# Reshaping a nanobody against a DUF2577 domain-containing protein

Our starting design is a nanobody that sits against its target, a DUF2577 domain-containing protein, using CDR2 and CDR3.

The target: MSLIDLIKTVAVKAVEATNPVNVLFGTVVSESPLAIQIHQRLKLTEEFLVVTEQAEQANLKGGDKVILLRVQGGQQFVVLDKVVK

The starting binder: QVKLEESGGGLVQAGGSLRLSCAASERSLSTSLMAWFRQAPGAEREFVAVITWRKGSPYYADSVKGRFTISRDNAKVTVYLQMNNLKREDTAVYFCAVGRLPFYSEDPSEVEYWGQGTQVTVSS

Predicted starting complex, target first:
């Protein structure tokens, strides 16, 4: 591994530590209160979810797949819509 | 140094009720997810309930839904578990737990801080 490769790796990890905006997929695991599983062991509670009008009107049910945007910093997640396939 | 102190455990007859309390030593935990887990003899720790700090939104394991109620008092940095209609299978050591934001996990390995535990014994 060259010095330049090491510098690039450290720079990428430094950016990733800021929790930049990213697209995530999740599965609804509770309807009321809403909870969305984003990882095998990790579930987002409703306090961290910002539900769009479109996603609210989709009447999300357990097992539904959703697309999420992680807000910079990783403390808020926008539920954009239900994913149908 | 973070300390979680549970209280309110004891011996109770089936069908009875108990209220558990857990006080956190650090004011900073008033903005944390607070949860209860339990461990029966010879079993692994299992998730019971979790509550959010801002809206107080509760999430429960299926085995306790409708019988247990989790609540919190953010001013006292204290979480409560009201247990009604207790059954013999509810006999366990109950542990207060704090998880990291912005998510919770039912996996004990994801818990950040544990309390000492309080024994709940349900007799027939």
């Amino acid at each position: 591994m060259s010095l330049i490769d090491l510098i690039k790796t450290v720079a990428v990890k430094a950016v990733e530590a800021t929790n930049p905006v990213n697209v995530l997929f999740g599965t609804v695991v509770s309807e009321s209160p809403l909870a969305i599983q984003i990882h095998q062991r990790l579930k987002l509670t409703e306090e961290f979810l910002v539900v769009t009008e479109q996603a609210e009107q989709a009447n999300l049910k357990g097992g539904d797949k959703v697309i999420l945007l992680r807000v910079q910093g990783g403390q808020q997640f926008v539920v954009l819509d239900k994913v149908v396939k | 140094q973070v300390k979680l102190e549970e209280s309110g455990g004891g011996l109770v007859q089936a069908g009875g009720s108990l209220r558990l309390s857990c006080a956190a030593s650090e004011r900073s935990l008033s903005t944390s997810l607070m949860a209860w887990f339990r461990q029966a003899p010879g079993a692994e720790r299992e998730f019971v309930a979790v509550i959010t700090w801002r809206k107080g939104s509760p999430y429960y394991a299926d085995s306790v839904k409708g019988r247990f109620t989790i609540s919190r008092d953010n001013a006292k940095v204290t979480v409560y578990l009201q247990m009604n209609n207790l059954k013999r299978e509810d006999t366990a050591v109950y542990f207060c737990a704090v998880g990291r934001l912005p998510f919770y996990s039912e996996d004990p390995s994801e818990v950040e801080y544990w309390g000492q535990g309080t024994q709940v014994t349900v007799s027939s």

Every structure and outcome here is a computer prediction, with nothing measured at the bench. Numbering runs sequentially along each chain, without an antibody scheme.

CDR3 lies along target residues R41 to T45, pairing the backbone of its Y104 with target K43. Its P102 rests on a hydrophobic patch formed by target L44, F48 and F77. CDR2 covers target E46 and E47, and lays its Y59 beside target P33.

We make each change on the working design, the best one so far, and carry it forward only if the prediction improves.

## K55N + P58I + D107W

Binder K55 touches target E47 and hydrogen-bonds to it through the backbone, P58 grazes target P33, and D107 leans on target R41. Predicted binding under these changes is impaired. No reliable pose emerges, though losing an acid beside an arginine may contribute.

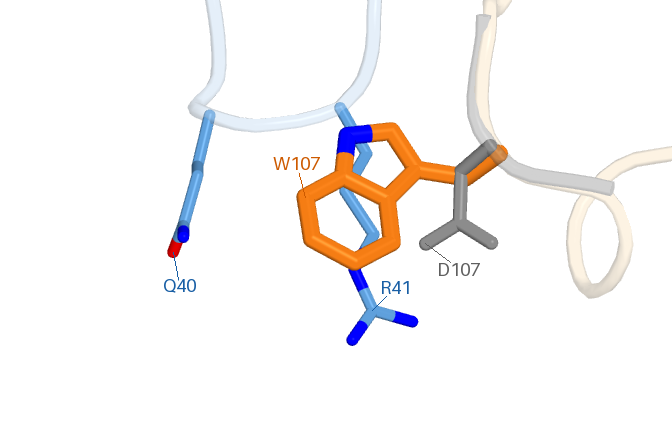
D107W beside target Q40 and R41, with the old side chain gray, the new one orange and target residues blue. These views use one predicted model apiece and draw its polar contacts as dashes; the discussion ignores those that don't recur across predictions.

## G56S + Y104F + E106L

Binder G56 brushes target E47, Y104 lies against target K43 and T45, and E106 forms a salt bridge with that lysine. These changes yield a much looser predicted binder. Its placement is uncertain, but leucine cannot keep the salt bridge and phenylalanine lacks the hydroxyl, so either loss could matter.

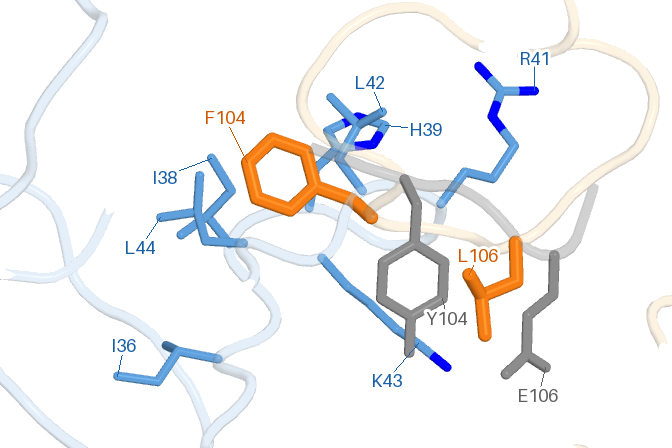
Y104F + E106L, overlaid on the earlier pose, near target R41, L42, K43 and L44.

## P58A + L101P + E106D

Binder P58 sits at the edge of target P33, L101 rests on target F48, and E106 pairs with target K43. The prediction classes this mutant as affinity-enhancing, and it becomes the working design. All these contacts survive, while binder W53 leaves target F48. Proline may stiffen CDR3 in a useful shape, but we cannot separate the changes.

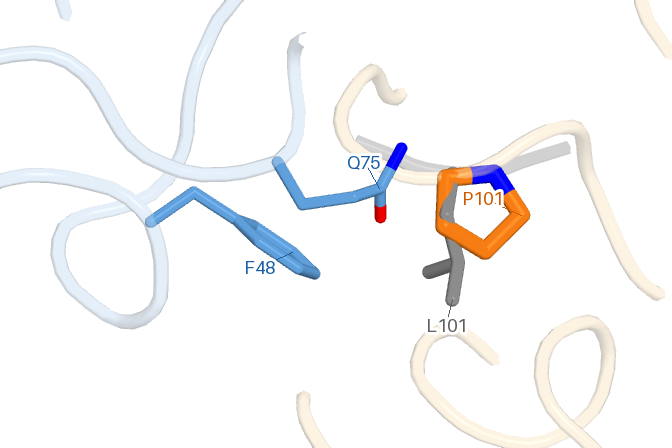
L101P beside target F48 and Q75.

## Y104F + E110R

Now we alter binder Y104, which lies along target K43 and T45, and E110, the salt-bridge partner of target R41. The computed outcome is a steep decline, with no dependable pose. An arginine facing an arginine probably brings repulsion, although the missing tyrosine hydroxyl is again a suspect.

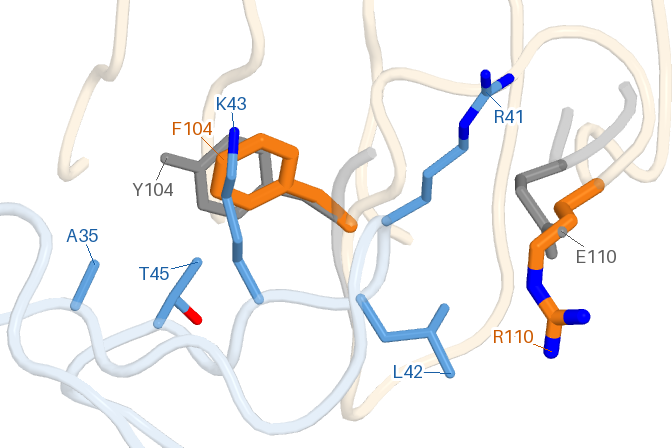
Y104F + E110R with target R41, K43 and T45.

## W53Y + D107E

Binder W53 now only skims target E47, while D107 makes a salt bridge with target R41. This pair is worth a look because it impairs predicted binding. E107 still touches the arginine but loses the bridge, Y53 stays peripheral, and binder R54 loses a hydrogen bond to the target E47 backbone. Perhaps the acid's length matters as well as its charge.

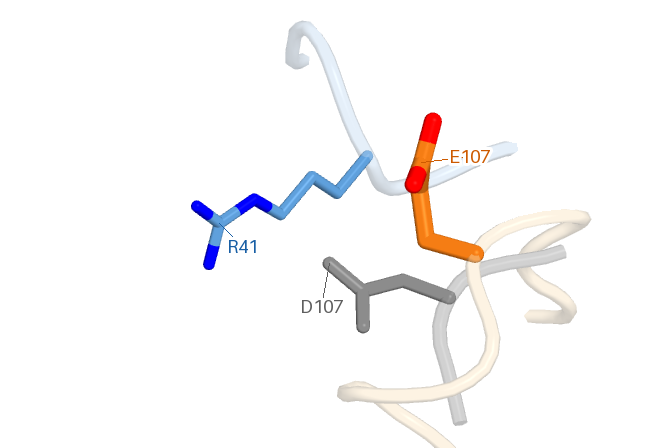
D107E beside target R41.

## G99Q + F103A

Binder G99 has no lasting contact, whereas F103 now nestles among target I38, L42, L44 and F77. Modelled binding under these changes is improved, so we keep both.

Q99 still makes no steady contact. A103 touches target L42, K43 and L44, and binder P102 gains a backbone-to-backbone hydrogen bond with target T45. Removing the ring may let the main chains settle closer, though Q99 could also help by shaping the loop.

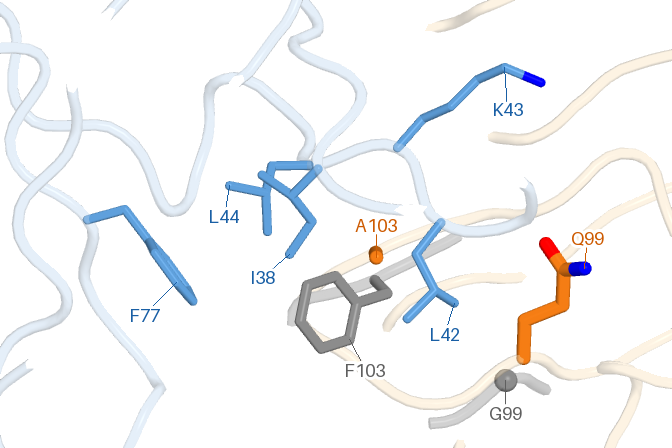
F103A + G99Q with target I38, L42, K43, L44 and F77.

## W53R + K55H

Both binder residues face target E47, W53 loosely and K55 closely, with a backbone hydrogen bond. Replacing them yields a far looser binder in the prediction. Arginine near a glutamate sounds attractive, but without a trustworthy pose we have no contacts to explain the result.

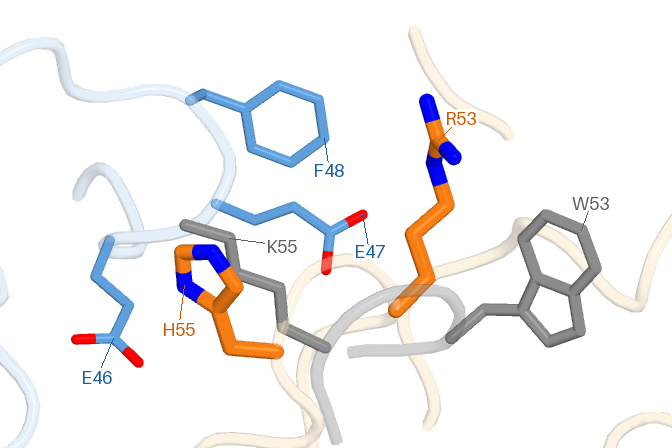
W53R + K55H, overlaid on the earlier pose, beside target E46, E47 and F48.

## Y59I + P102I

Binder Y59 spreads across target S30, P33, L34, A35 and T45, and hydrogen-bonds to the backbone of target L34 and E46. Binder P102 covers the hydrophobic patch. This mutant is classed as strongly affinity-reducing in the model, and its position is unresolved. Isoleucine is hydrophobic too, so the shape or bonding of one or both original residues probably counts.

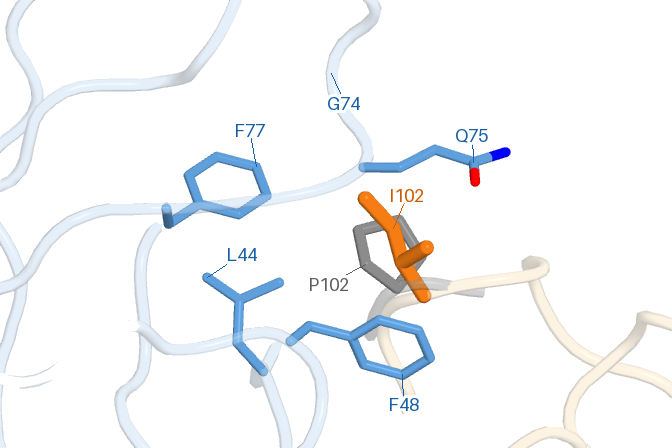
P102I against target L44, F48 and F77.

## L33Y + Y59W

Here we enlarge binder L33, a CDR1 residue just reaching target T45, and Y59, which bonds to the target backbone. The predicted outcome is a decline.

Y33 gains a hydrogen bond to target T45 and touches target F48. W59 bonds to target S30, but the bonds to target L34 and E46 disappear, as does the backbone pairing of binder P102 with target T45. The new contacts apparently fail to repay those displaced.

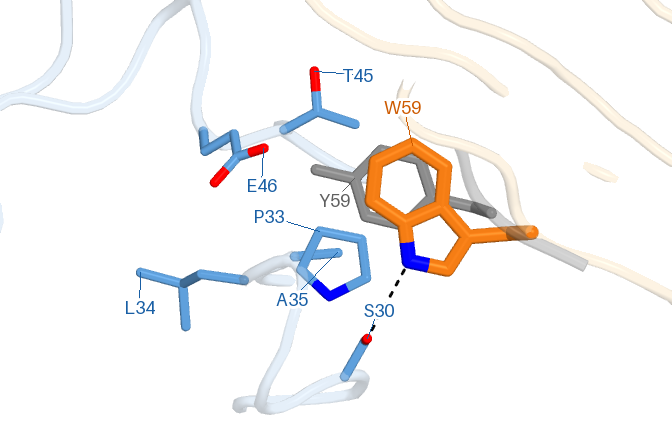
Y59W among target S30, P33, L34, A35, T45 and E46.

## Y59W + P101G

The same change at binder Y59 now comes with one at P101, which rests on target F48. This design deserves attention because it too weakens expected binding. W59 bonds to target S30 and the P33 backbone, again abandoning tyrosine's bonding partners, while G101 hardly reaches target F48. The shared tryptophan is a plausible cause, though it is never tested alone.

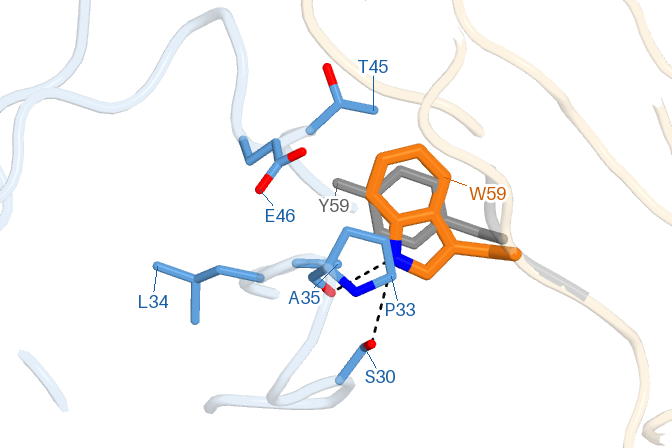
Y59W with target S30, P33, L34 and E46.

## R54G + Y104L

Binder R54 touches target E47 and bonds to it through the backbone, as Y104 does with target K43. Predicted binding is severely impaired, and no clear arrangement emerges. Backbone bonds could in principle survive both changes, so these side chains may supply packing or hold the loops in shape.

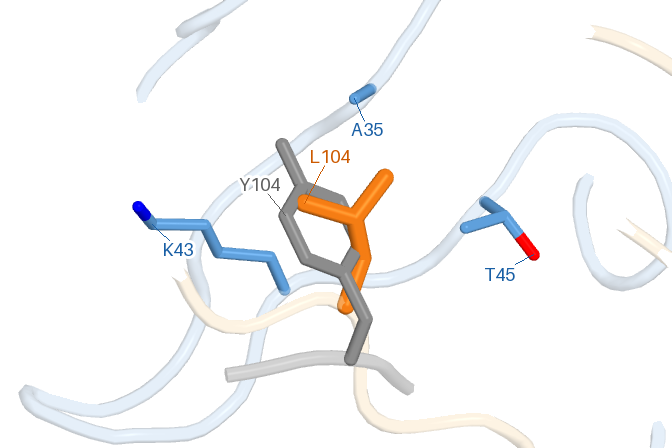
Y104L beside target A35, K43 and T45.

## Y59T + Y104W

These binder tyrosines both touch target T45, with Y59 also covering target P33 and Y104 target K43. Shrinking one and enlarging the other yields a much weaker computed binder, with no convincing pose. Threonine is probably too short to stand in for Y59, and tryptophan may crowd its site.

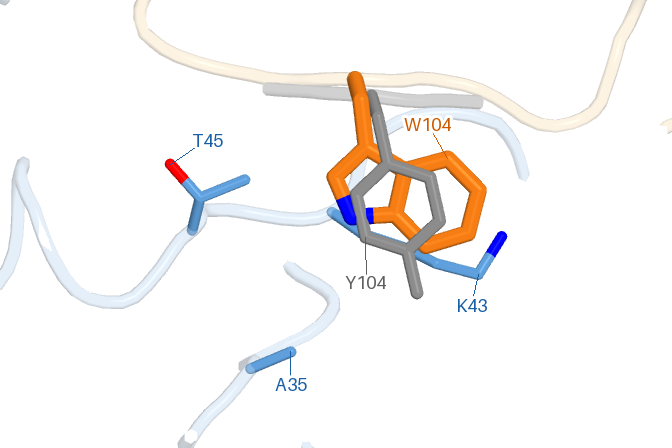
Y104W beside target A35, K43 and T45.

## Y59F + D106E

Binder Y59 offers its hydroxyl to the backbone of target L34 and E46, and D106 pairs with target K43. The predicted classification is sharply affinity-reducing.

F59 keeps most of the ring contacts but loses the hydrogen bonds, while E106 retains the salt bridge. That points to the hydroxyl. Still, D106E undoes part of an earlier improved design, so it may share the blame.

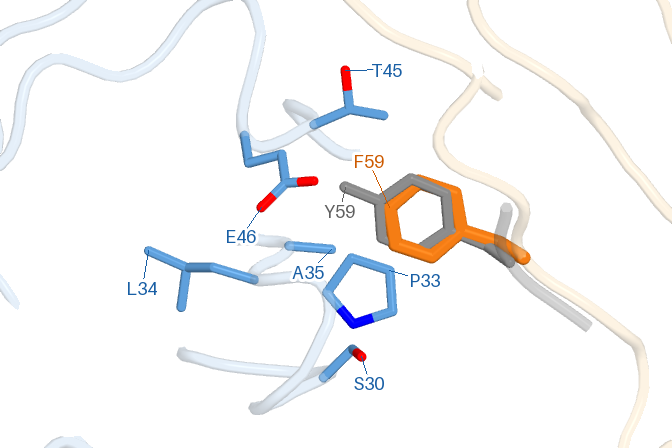
Y59F among target S30, P33, L34, A35, T45 and E46.

## P102A + D106I

Next we change binder P102, on target L44, F48 and F77, and D106, the partner of target K43. The result is a large drop in modelled binding. We cannot place this binder reliably, but alanine would cover less of the patch, and isoleucine offers the lysine no countercharge.

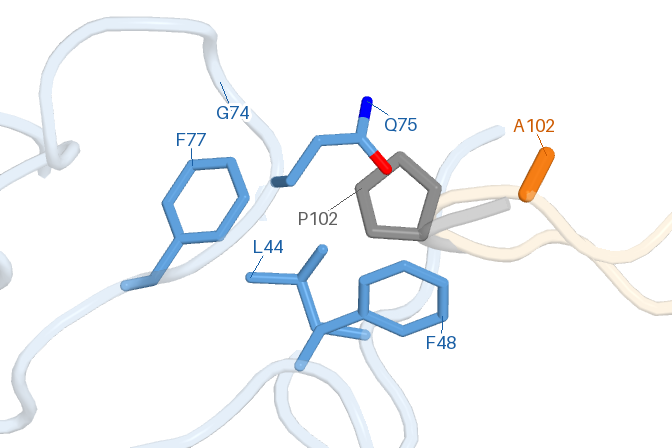
P102A against target L44, F48 and F77.

## W53S + A103I

Binder W53 lightly touches target E47, and A103 fits against target L42, K43 and L44. This pair is instructive because it greatly impairs predicted binding. S53 remains marginal, I103 touches only target L42, and binder P102 loses its backbone bond to target T45. That bond is also absent with F103, suggesting that bulk here holds the chains apart.

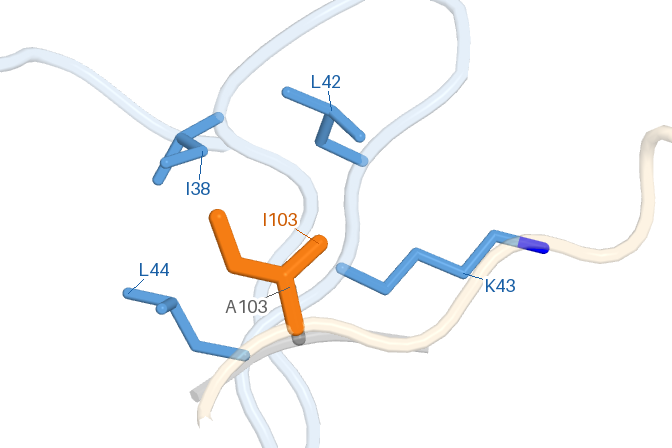
A103I beside target I38, L42, K43 and L44.

## R54L + S57G + P102L

Binder R54 contacts target E47, S57 touches target P33 and hydrogen-bonds to target E46, and P102 occupies the hydrophobic patch. Computed binding under these changes is heavily impaired, leaving the pose in doubt. Losing serine's hydroxyl or proline's rigidity could be responsible, and R54L may add to it.

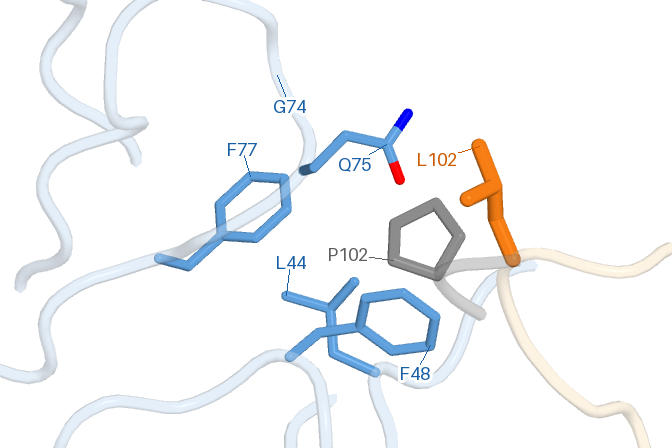
P102L against target L44, F48 and F77.

## W53E + G56Q

Binder W53 and G56 both make only glancing contact with target E47. Changing them yields a tighter predicted binder, which becomes the working design. Q56 stays at the fringe, and E53 puts a negative charge near target E47, which would normally be unfavorable. The contacts do not explain this gain.

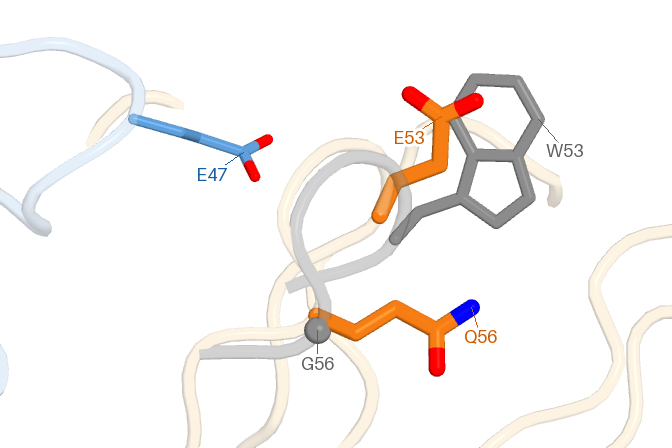
W53E + G56Q beside target E47.

## L33T + Y59G

Binder L33 grazes target T45, while Y59 covers the surface around target P33 and bonds to the backbone nearby. This mutant is predicted to be strongly affinity-reducing, with no settled pose. Glycine removes both ring and hydroxyl, which is the likeliest explanation.

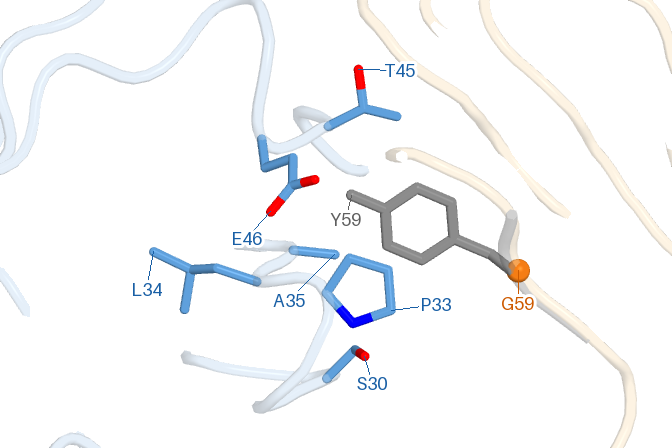
Y59G, overlaid on the earlier pose, among target S30, P33, L34, A35, T45 and E46.

## What this target wants from a binder

The best design carries W53E + G56Q + P58A + G99Q + L101P + F103A + E106D. Its predicted binding is far better than the starting design's, although confidence in the modelled interface is only moderate.

Its sequence: QVKLEESGGGLVQAGGSLRLSCAASERSLSTSLMAWFRQAPGAEREFVAVITERKQSAYYADSVKGRFTISRDNAKVTVYLQMNNLKREDTAVYFCAVQRPPAYSDDPSEVEYWGQGTQVTVSS

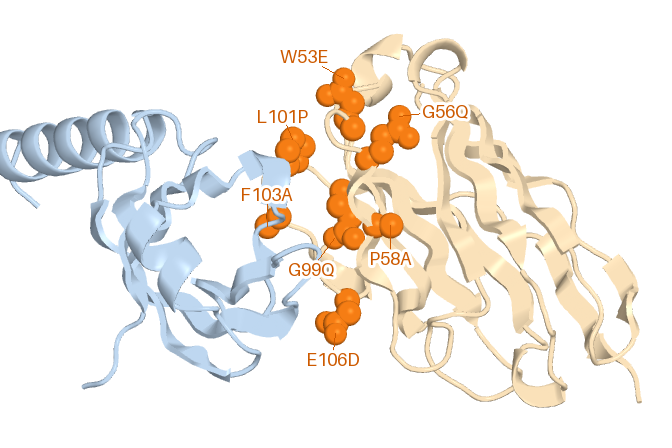
The whole final complex, with the target pale blue, the binder pale orange and side chains that differ from the start as orange spheres.

In CDR3, the predictions favor a backbone lying close along the target, with binder P102 bonded to target T45 and Y104 to target K43. They favor prolines at 101 and 102 over the hydrophobic patch, a small alanine at 103 and tyrosine at 104. Acids then meet the target's basic residues: binder D106 pairs with target K43, and binder D107 and E110 with target R41.

In CDR2, they favor tyrosine at 59, whose ring covers the surface while its hydroxyl reaches the target backbone. Every design replacing it fares worse. Binder T52, R54, K55 and S57 complete the hold around target E46 and E47. Binder E53 and Q56 are favored together, for reasons we cannot see.

Because the changes always come in groups, each preference is an inference. With that caution, the predictions argue against bulk at binder position 103, against removing or reversing the CDR3 negative charges that face the target, and against replacing P102, Y59 or Y104, even when a tyrosine gives way to another aromatic ring.